# A nanobody against signal peptidase I: review of the interface

The nanobody covered a surface of Actinomycetes signal peptidase I centred on an acidic loop that continues through proline, glycine and isoleucine. Flanking the loop were a helical lysine and a patch of serine, arginine, tryptophan and lysine. None of these binders was made or assayed; all structures and binding effects are computed predictions.

Target sequence: MSINPALGKFKPKTQAAILVGLRVGVRIARRFLSRYGTVAVSGASMAPTLNDGDWVVVKWKPRRKKLEVGNIVVIEKDDQPGIQYIKRITKIEKKRFWVEGDNTEPSIDSRSWGFLTRKEIIGKYLFRYWKSKKF

Starting nanobody: DVQLQESGGGLVQAGGSLRLSCAASGSISSFDRMGWWRQAPGKEREFVARIFNDGDTRLADSVKGRFTISIDSAENTLALQMNRLKPEDTAVYYCFARGFNSYWGQGTQVTVSS

Predicted structure:
Amino acid sequence: MSINPALGKFKPKTQAAILVGLRVGVRIARRFLSRYGTVAVSGASMAPTLNDGDWVVVKWKPRRKKLEVGNIVVIEKDDQPGIQYIKRITKIEKKRFWVEGDNTEPSIDSRSWGFLTRKEIIGKYLFRYWKSKKF
Amino acid sequence: DVQLQESGGGLVQAGGSLRLSCAASGSISSFDRMGWWRQAPGKEREFVARIFNDGDTRLADSVKGRFTISIDSAENTLALQMNRLKPEDTAVYYCFARGFNSYWGQGTQVTVSS
Repeated sequence: MSINPALGKFKPKTQAAILVGLRVGVRIARRFLSRYGTVAVSGASMAPTLNDGDWVVVKWKPRRKKLEVGNIVVIEKDDQPGIQYIKRITKIEKKRFWVEGDNTEPSIDSRSWGFLTRKEIIGKYLFRYWKSKKF
Repeated sequence: DVQLQESGGGLVQAGGSLRLSCAASGSISSFDRMGWWRQAPGKEREFVARIFNDGDTRLADSVKGRFTISIDSAENTLALQMNRLKPEDTAVYYCFARGFNSYWGQGTQVTVSS
């Protein structure tokens, strides 16, 4: 299996913040931080908003009420568990989500997949904390 | 800090059966989805099966009717029952689980001889 070691890896700044906490505060911080992760962006589908090699912070299992048009989300399709995509929500209908890449070049997204279910939205992008040196 | 460990792999004749297990160091009820992927030498990883915490399952077309995925709550394990094995099923099988984060096992070798 070729597991990208960048998935689940924290850049030094995030790891340092976790290590500085008090013993009790460290346990509380670890439980709180378990809802957050880091993801390396791969590919060009979100360019120029997010570029290949960027690192972002994601909140896992976002509440449905916190998902809005314009949000960038992490997707794990029902028929491709373990493979993640990052795309922007461009339309929401009831409990269904339409997502597209920001890149003007065509990408594999809802234009091919159709609407996604809530279970297929596994995370919500918060911010980029590491910018690829290639851009 | 969850760890996943696969077991039950081995050598088996075509047409035979194996049952793979994936043990979690924490409660598997904390995951909302679990599954199996496999990778044959020189090939890309391939989805095999997944199960949601509500019991809903999906299997790859290549294994439908032959493989069954299940959760054993008493044993705190995910299982993959593999029947009517073919040489094409030869691969390293990896357990996957997701709660807030995702976790992968180290893999177990399955070899099906003709």

Numbering is sequential along each chain and follows no antibody scheme. In the starting model, the binder's Arg33, Arg50 and Arg58 formed salt bridges with target Glu76 and Asp78, while its framework residues Trp37 and Phe47 lay against target Pro81. Binder Phe52 and Asp54 met target Lys119, and Phe100 of CDR3 occupied the patch around target Trp60.

## CDR3 between target Trp60 and Glu76

The variant with tyrosine in place of Phe100 was predicted to bind more tightly than the starting design. Both rings rested against target Ser34, Arg35, Trp60 and Lys61, and both residues made a backbone hydrogen bond to Trp60. The hydroxyl may suit this partly polar patch, although no new contact explained the gain. This variant became the baseline, the best design so far, on which further changes were made.

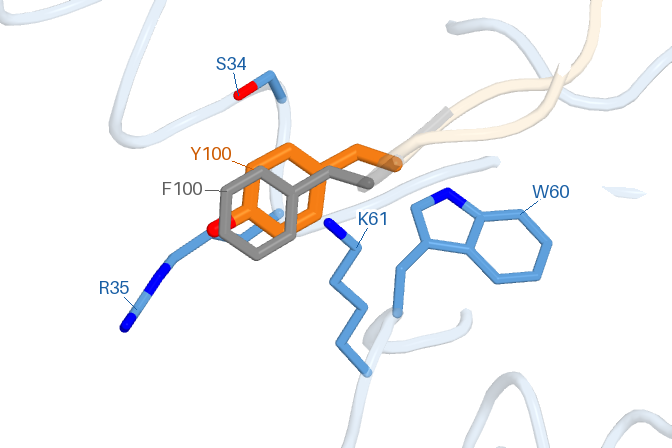
Tyrosine (orange) in place of Phe100 (gray), with target Ser34, Arg35, Trp60 and Lys61 in blue. Here and below, any dashes link polar atoms that lie close in one sampled model; some don't hold up in repeat predictions, and the text doesn't count them.

Bearing glutamate in place of Arg98 and serine in place of Asn101, the binder was expected to bind far less strongly. In the baseline, Arg98 paired with target Glu76 and leaned on Ile122, whereas Asn101 only grazed target Ser34 and Trp60. The variant could not be placed reliably. Repulsion from Glu76 is a plausible cause, but the two changes were not separated.

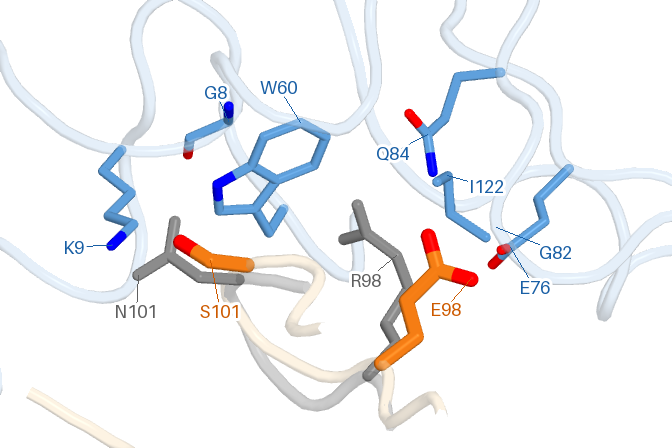
Glutamate in place of Arg98 and serine in place of Asn101, overlaid on the earlier pose near target Trp60, Glu76 and Ile122.

With glutamine in place of Arg98 and valine in place of Tyr100, computed affinity declined sharply. No dependable binding geometry emerged. Glutamine lacks the charge that paired with target Glu76, and valine is probably too small to span the Trp60 patch, so either could have contributed.

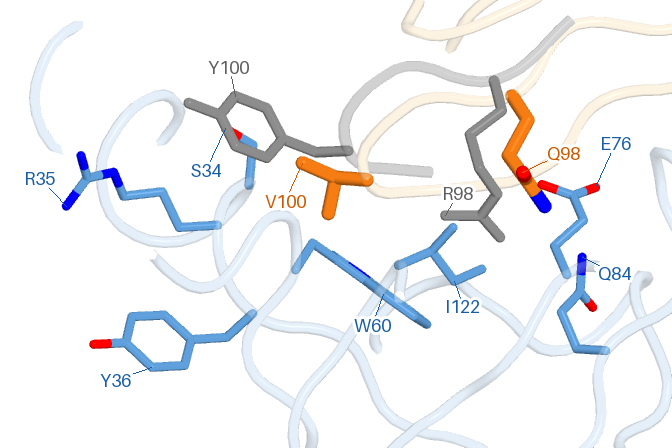
Glutamine in place of Arg98 and valine in place of Tyr100, overlaid on the earlier pose near target Arg35, Trp60 and Glu76.

The predicted outcome of proline in place of Gly99 and aspartate in place of Tyr100 was a large loss of binding. Gly99 had only brushed target Lys61, and the variant's position was uncertain. Proline may have constrained CDR3 unfavourably, while aspartate removed the ring that had lain against target Trp60.

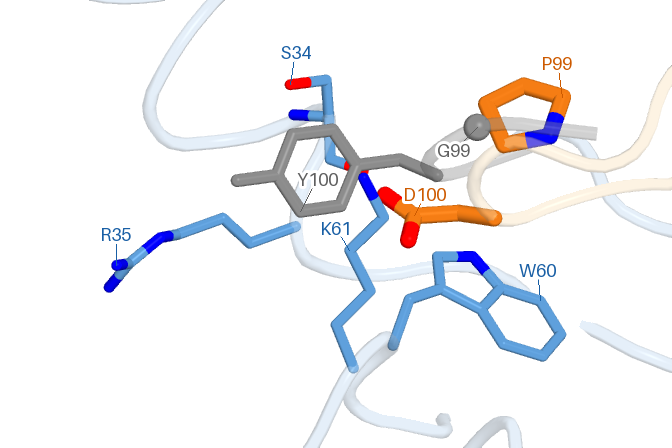
Proline in place of Gly99 and aspartate in place of Tyr100, overlaid on the earlier pose near target Ser34, Arg35, Trp60 and Lys61.

Once methionine stood in place of Phe96 and leucine in place of Asn101, modelled affinity was much lower. Phe96 had covered target Glu76, Pro81 and Gly82, a stretch that a flat ring may fit better than a flexible chain. Without a trustworthy model of the complex, and with leucine added alongside, the cause remained open.

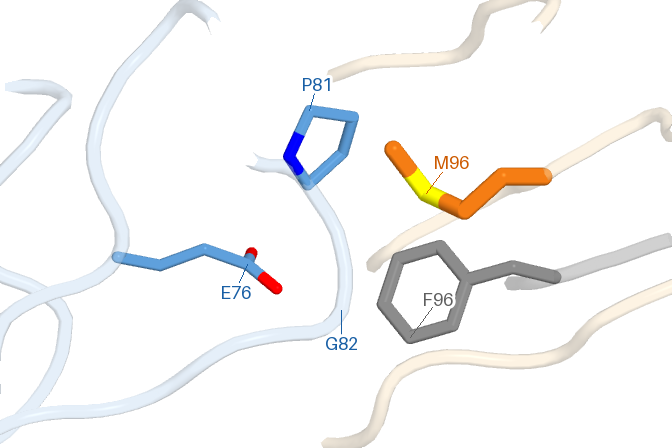
Methionine in place of Phe96, beside target Glu76, Pro81 and Gly82.

## CDR1 and CDR2 at target Lys119

The variant with tyrosine in place of Arg33 and asparagine in place of Asp54 was predicted to bind far less tightly than the baseline. Arg33 in CDR1 had hydrogen-bonded to the backbone of target Lys119, and Asp54 in CDR2 had paired with its charged side chain. Disturbing both holds at once may explain why no convincing complex was found.

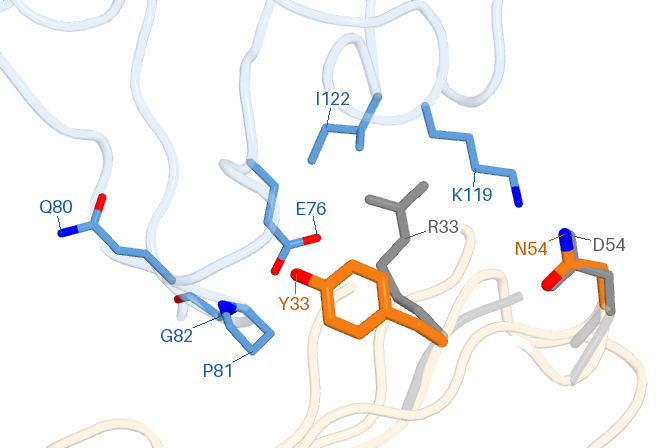
Tyrosine in place of Arg33 and asparagine in place of Asp54, overlaid on the earlier pose near target Glu76, Lys119 and Ile122.

## The flank and tip of CDR3

Bearing leucine in place of Ser102, the binder was expected to bind less strongly. Serine had lightly touched target Gln84; leucine instead skimmed Glu76, Pro81 and Gly82 as the nanobody shifted. Binder Arg33 and Asn53 gained hydrogen bonds, but Trp37 lost its bond to the target's Pro81 backbone and its contact with Ile83, and binder Phe47 left Pro81. The framework losses apparently outweighed the gains.

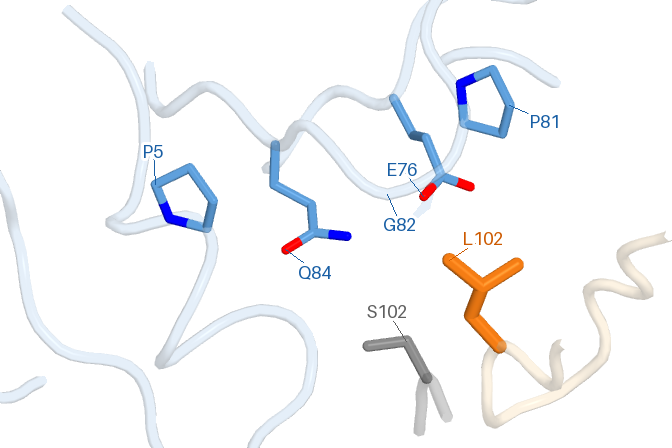
Leucine in place of Ser102, near target Glu76, Pro81, Gly82 and Gln84.

For histidine in place of Arg98 with proline in place of Gly99, computed affinity fell steeply. The binding mode was unresolved. Histidine, shorter and mostly neutral, would be unlikely to keep the salt bridge to target Glu76, though the proline could also have been responsible.

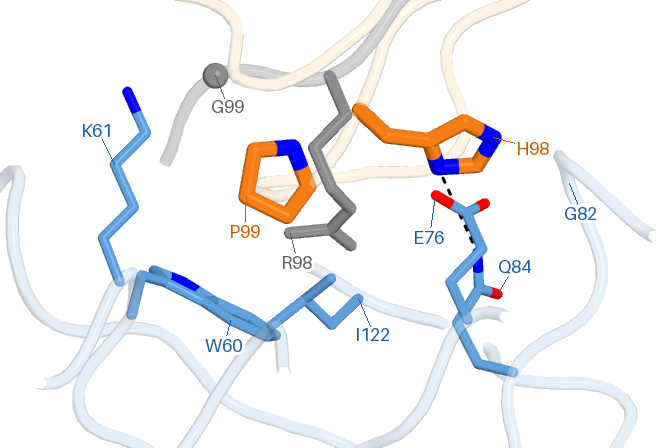
Histidine in place of Arg98 and proline in place of Gly99, near target Lys61, Glu76 and Ile122.

The modelled result of leucine in place of Gly99 and tryptophan in place of Tyr100 was a loss of binding. Tryptophan still covered the patch, but the backbone hydrogen bond to target Trp60 disappeared, and leucine found no lasting partner. The binder moved, its Ser102 gaining a hydrogen bond to target Gln84. Extra bulk at either position may have displaced the loop.

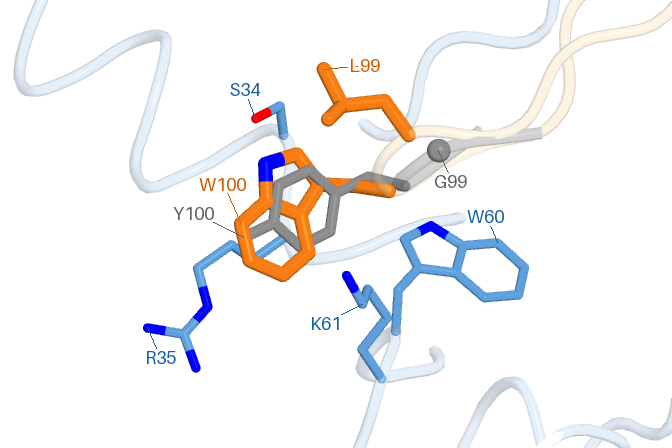
Leucine in place of Gly99 and tryptophan in place of Tyr100, beside target Ser34, Arg35, Trp60 and Lys61.

## CDR2 at target Asp78

Once tyrosine stood in place of Phe52, predicted affinity was higher, and the change joined Tyr100 in the baseline. The ring stayed against target Lys119 and now also reached Asp78 with a hydrogen bond, a likely source of the gain, since a hydroxyl is a good donor to a carboxylate. Binder Arg50 gained a bond to the Asp78 backbone and binder Arg58 a salt bridge to target Asp79, although binder Asp32 lost its pairing with target Lys61.

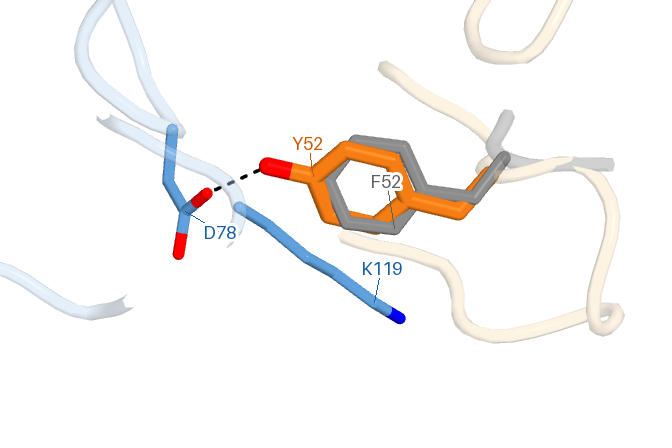
Tyrosine in place of Phe52, with target Asp78 and Lys119.

The variant with tryptophan in place of Arg50 was computed to bind far less tightly than this baseline. Arginine had bonded to the backbone of target Asp78 and rested on Pro81; with tryptophan, no reliable placement was found. A bulky neutral ring probably suits this acidic loop less well than a flexible, positive side chain.

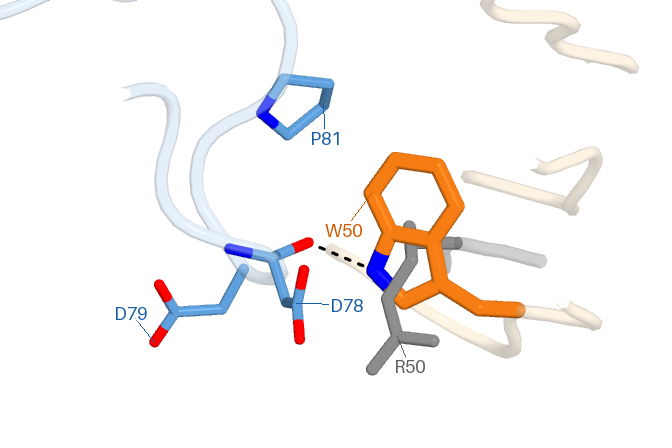
Tryptophan in place of Arg50, beside target Asp78, Asp79 and Pro81.

## CDR3 across the Trp60 patch and the acidic loop

Bearing leucine in place of Tyr100 and tryptophan in place of Asn101, the binder was predicted to bind much less strongly. Its orientation became uncertain. Asn101 had no stable target contact in this baseline, so the loss could reflect either crowding by tryptophan or removal of the ring from the target's Trp60 patch.

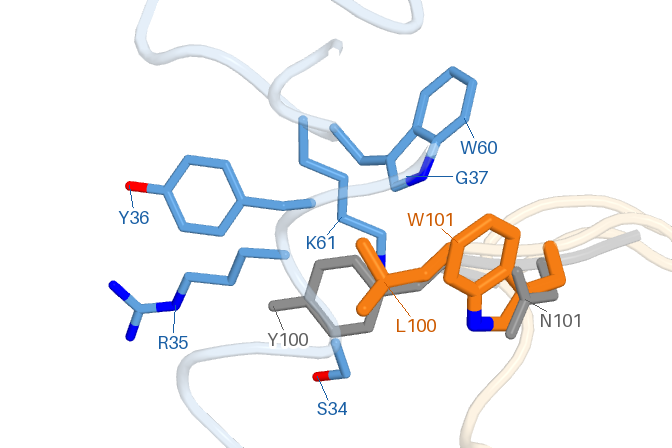
Leucine in place of Tyr100 and tryptophan in place of Asn101, overlaid on the earlier pose near target Ser34, Arg35, Trp60 and Lys61.

With tyrosine in place of Phe96 and lysine in place of Gly99, computed affinity improved, and both changes entered the baseline. Tyr96 kept the ring's contacts with target Glu76, Pro81 and Gly82 and added a hydrogen bond to Glu76. Lys99, like glycine, only grazed target Lys61. Binder Asp32 regained its salt bridge to that lysine, while binder Arg98 lost contact with Glu76. The new hydrogen bond is an attractive explanation, but neither change was tried alone.

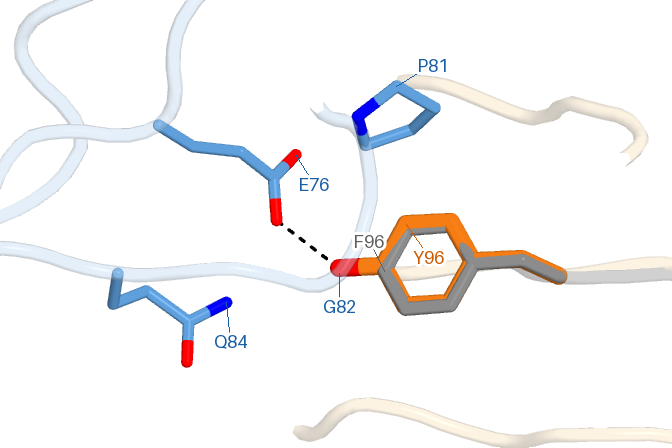
Tyrosine in place of Phe96, with the old binder overlaid on the new pose near target Glu76, Pro81, Gly82 and Gln84.

## Around target Asp79, Ile122 and Lys119

The expected outcome of asparagine in place of Arg58 and isoleucine in place of Tyr96 was a large loss of binding. The complex could not be modelled with confidence. The changes removed both the charge that paired with target Asp79 and the tyrosine that bonded to target Glu76.

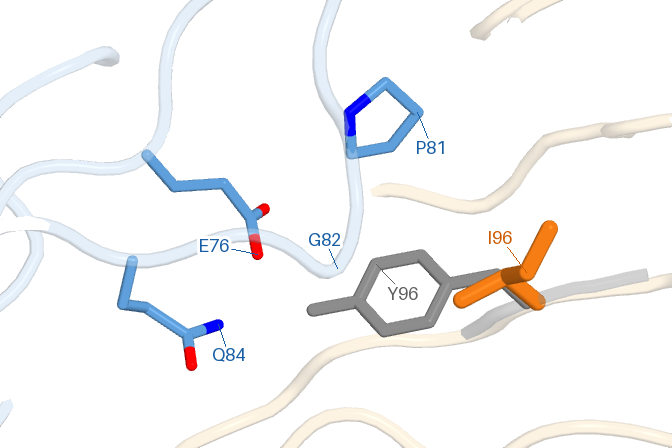
Isoleucine in place of Tyr96, overlaid on the earlier pose near target Glu76, Pro81, Gly82 and Gln84.

With asparagine in place of Arg58 as the only change, predicted affinity was again much lower. No credible pose emerged, suggesting that a short neutral amide cannot stand in for the CDR2 salt bridge to target Asp79. Because this change sufficed for a large loss, the separate effect of isoleucine at binder position 96 remained unknown.

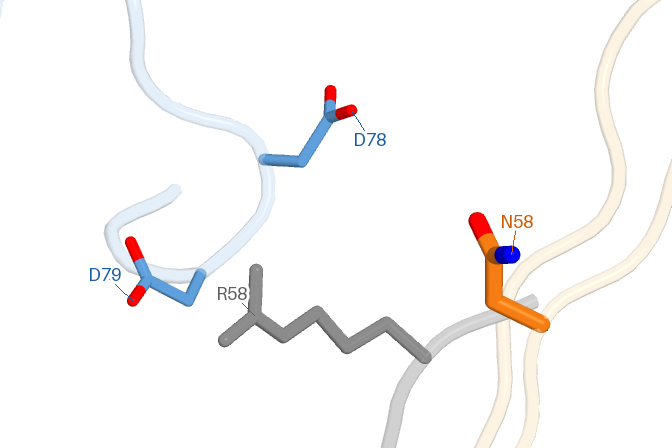
Asparagine in place of Arg58, beside target Asp78 and Asp79.

The variant with lysine in place of Arg98 was modelled as binding far less tightly than the baseline. It kept the positive charge in CDR3 yet had no well-defined placement. Arginine's reach or flat guanidinium group may matter, although its contact with target Ile122 hardly explained so large an effect.

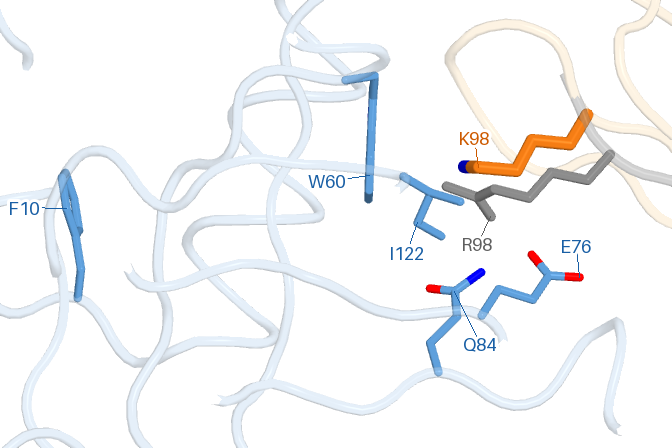
Lysine in place of Arg98, near target Trp60, Glu76, Gln84 and Ile122.

Bearing tryptophan in place of Asp54 and alanine in place of Asn101, the binder was expected to bind far less strongly. Tryptophan lay against target Lys119 without the former salt bridge, and alanine just reached target Trp60. Binder Arg98 recovered its pairing with target Glu76, but binder Asp32, Arg50 and Tyr52 each lost an interaction. The missing charge at position 54 seems the likelier cause, though it was not isolated.

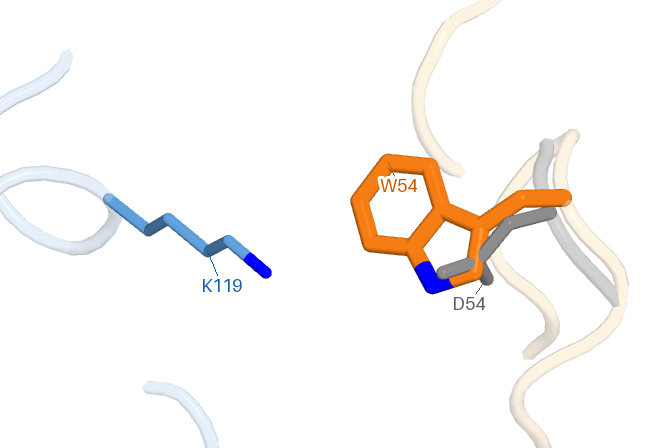
Tryptophan in place of Asp54, with the old binder overlaid on the new pose beside target Lys119.

## The whole interface

The best design carried tyrosine in place of Phe52, Phe96 and Phe100, and lysine in place of Gly99. Its interface was modelled confidently, and its predicted binding was far better than that of the starting nanobody.

Final sequence: DVQLQESGGGLVQAGGSLRLSCAASGSISSFDRMGWWRQAPGKEREFVARIYNDGDTRLADSVKGRFTISIDSAENTLALQMNRLKPEDTAVYYCYARKYNSYWGQGTQVTVSS

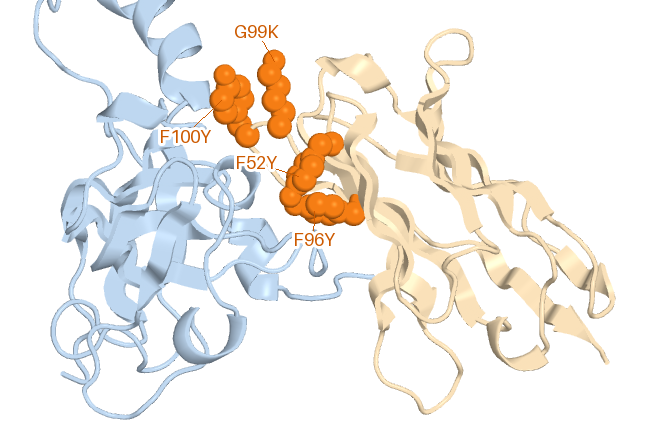
The final complex, with the target in pale blue, the binder in pale orange and the changed side chains as orange spheres.

The predictions favored tyrosine at binder positions 52, 96 and 100. The first two kept their ring contacts while hydrogen-bonding to target Asp78 and Glu76, and the third covered the Trp60 patch. Support for Tyr96 came only in combination with Lys99.

They also favored keeping the binder's charged residues: Arg33, Arg50 and Arg58 facing the acidic loop, Asp54 opposite target Lys119, and specifically arginine at 98, beside target Ile122. Single changes supported this at 50, 58 and 98, whereas the evidence at 33 and 54 came from pairs. Framework Trp37 and Phe47 appeared best left seated on target Pro81.

On these predictions, the changes to avoid are those that remove these charges or put leucine at 102. Non-aromatic residues at 96 or 100 and proline at 99 also warrant caution, since each appeared only in paired changes with much weaker predicted binding.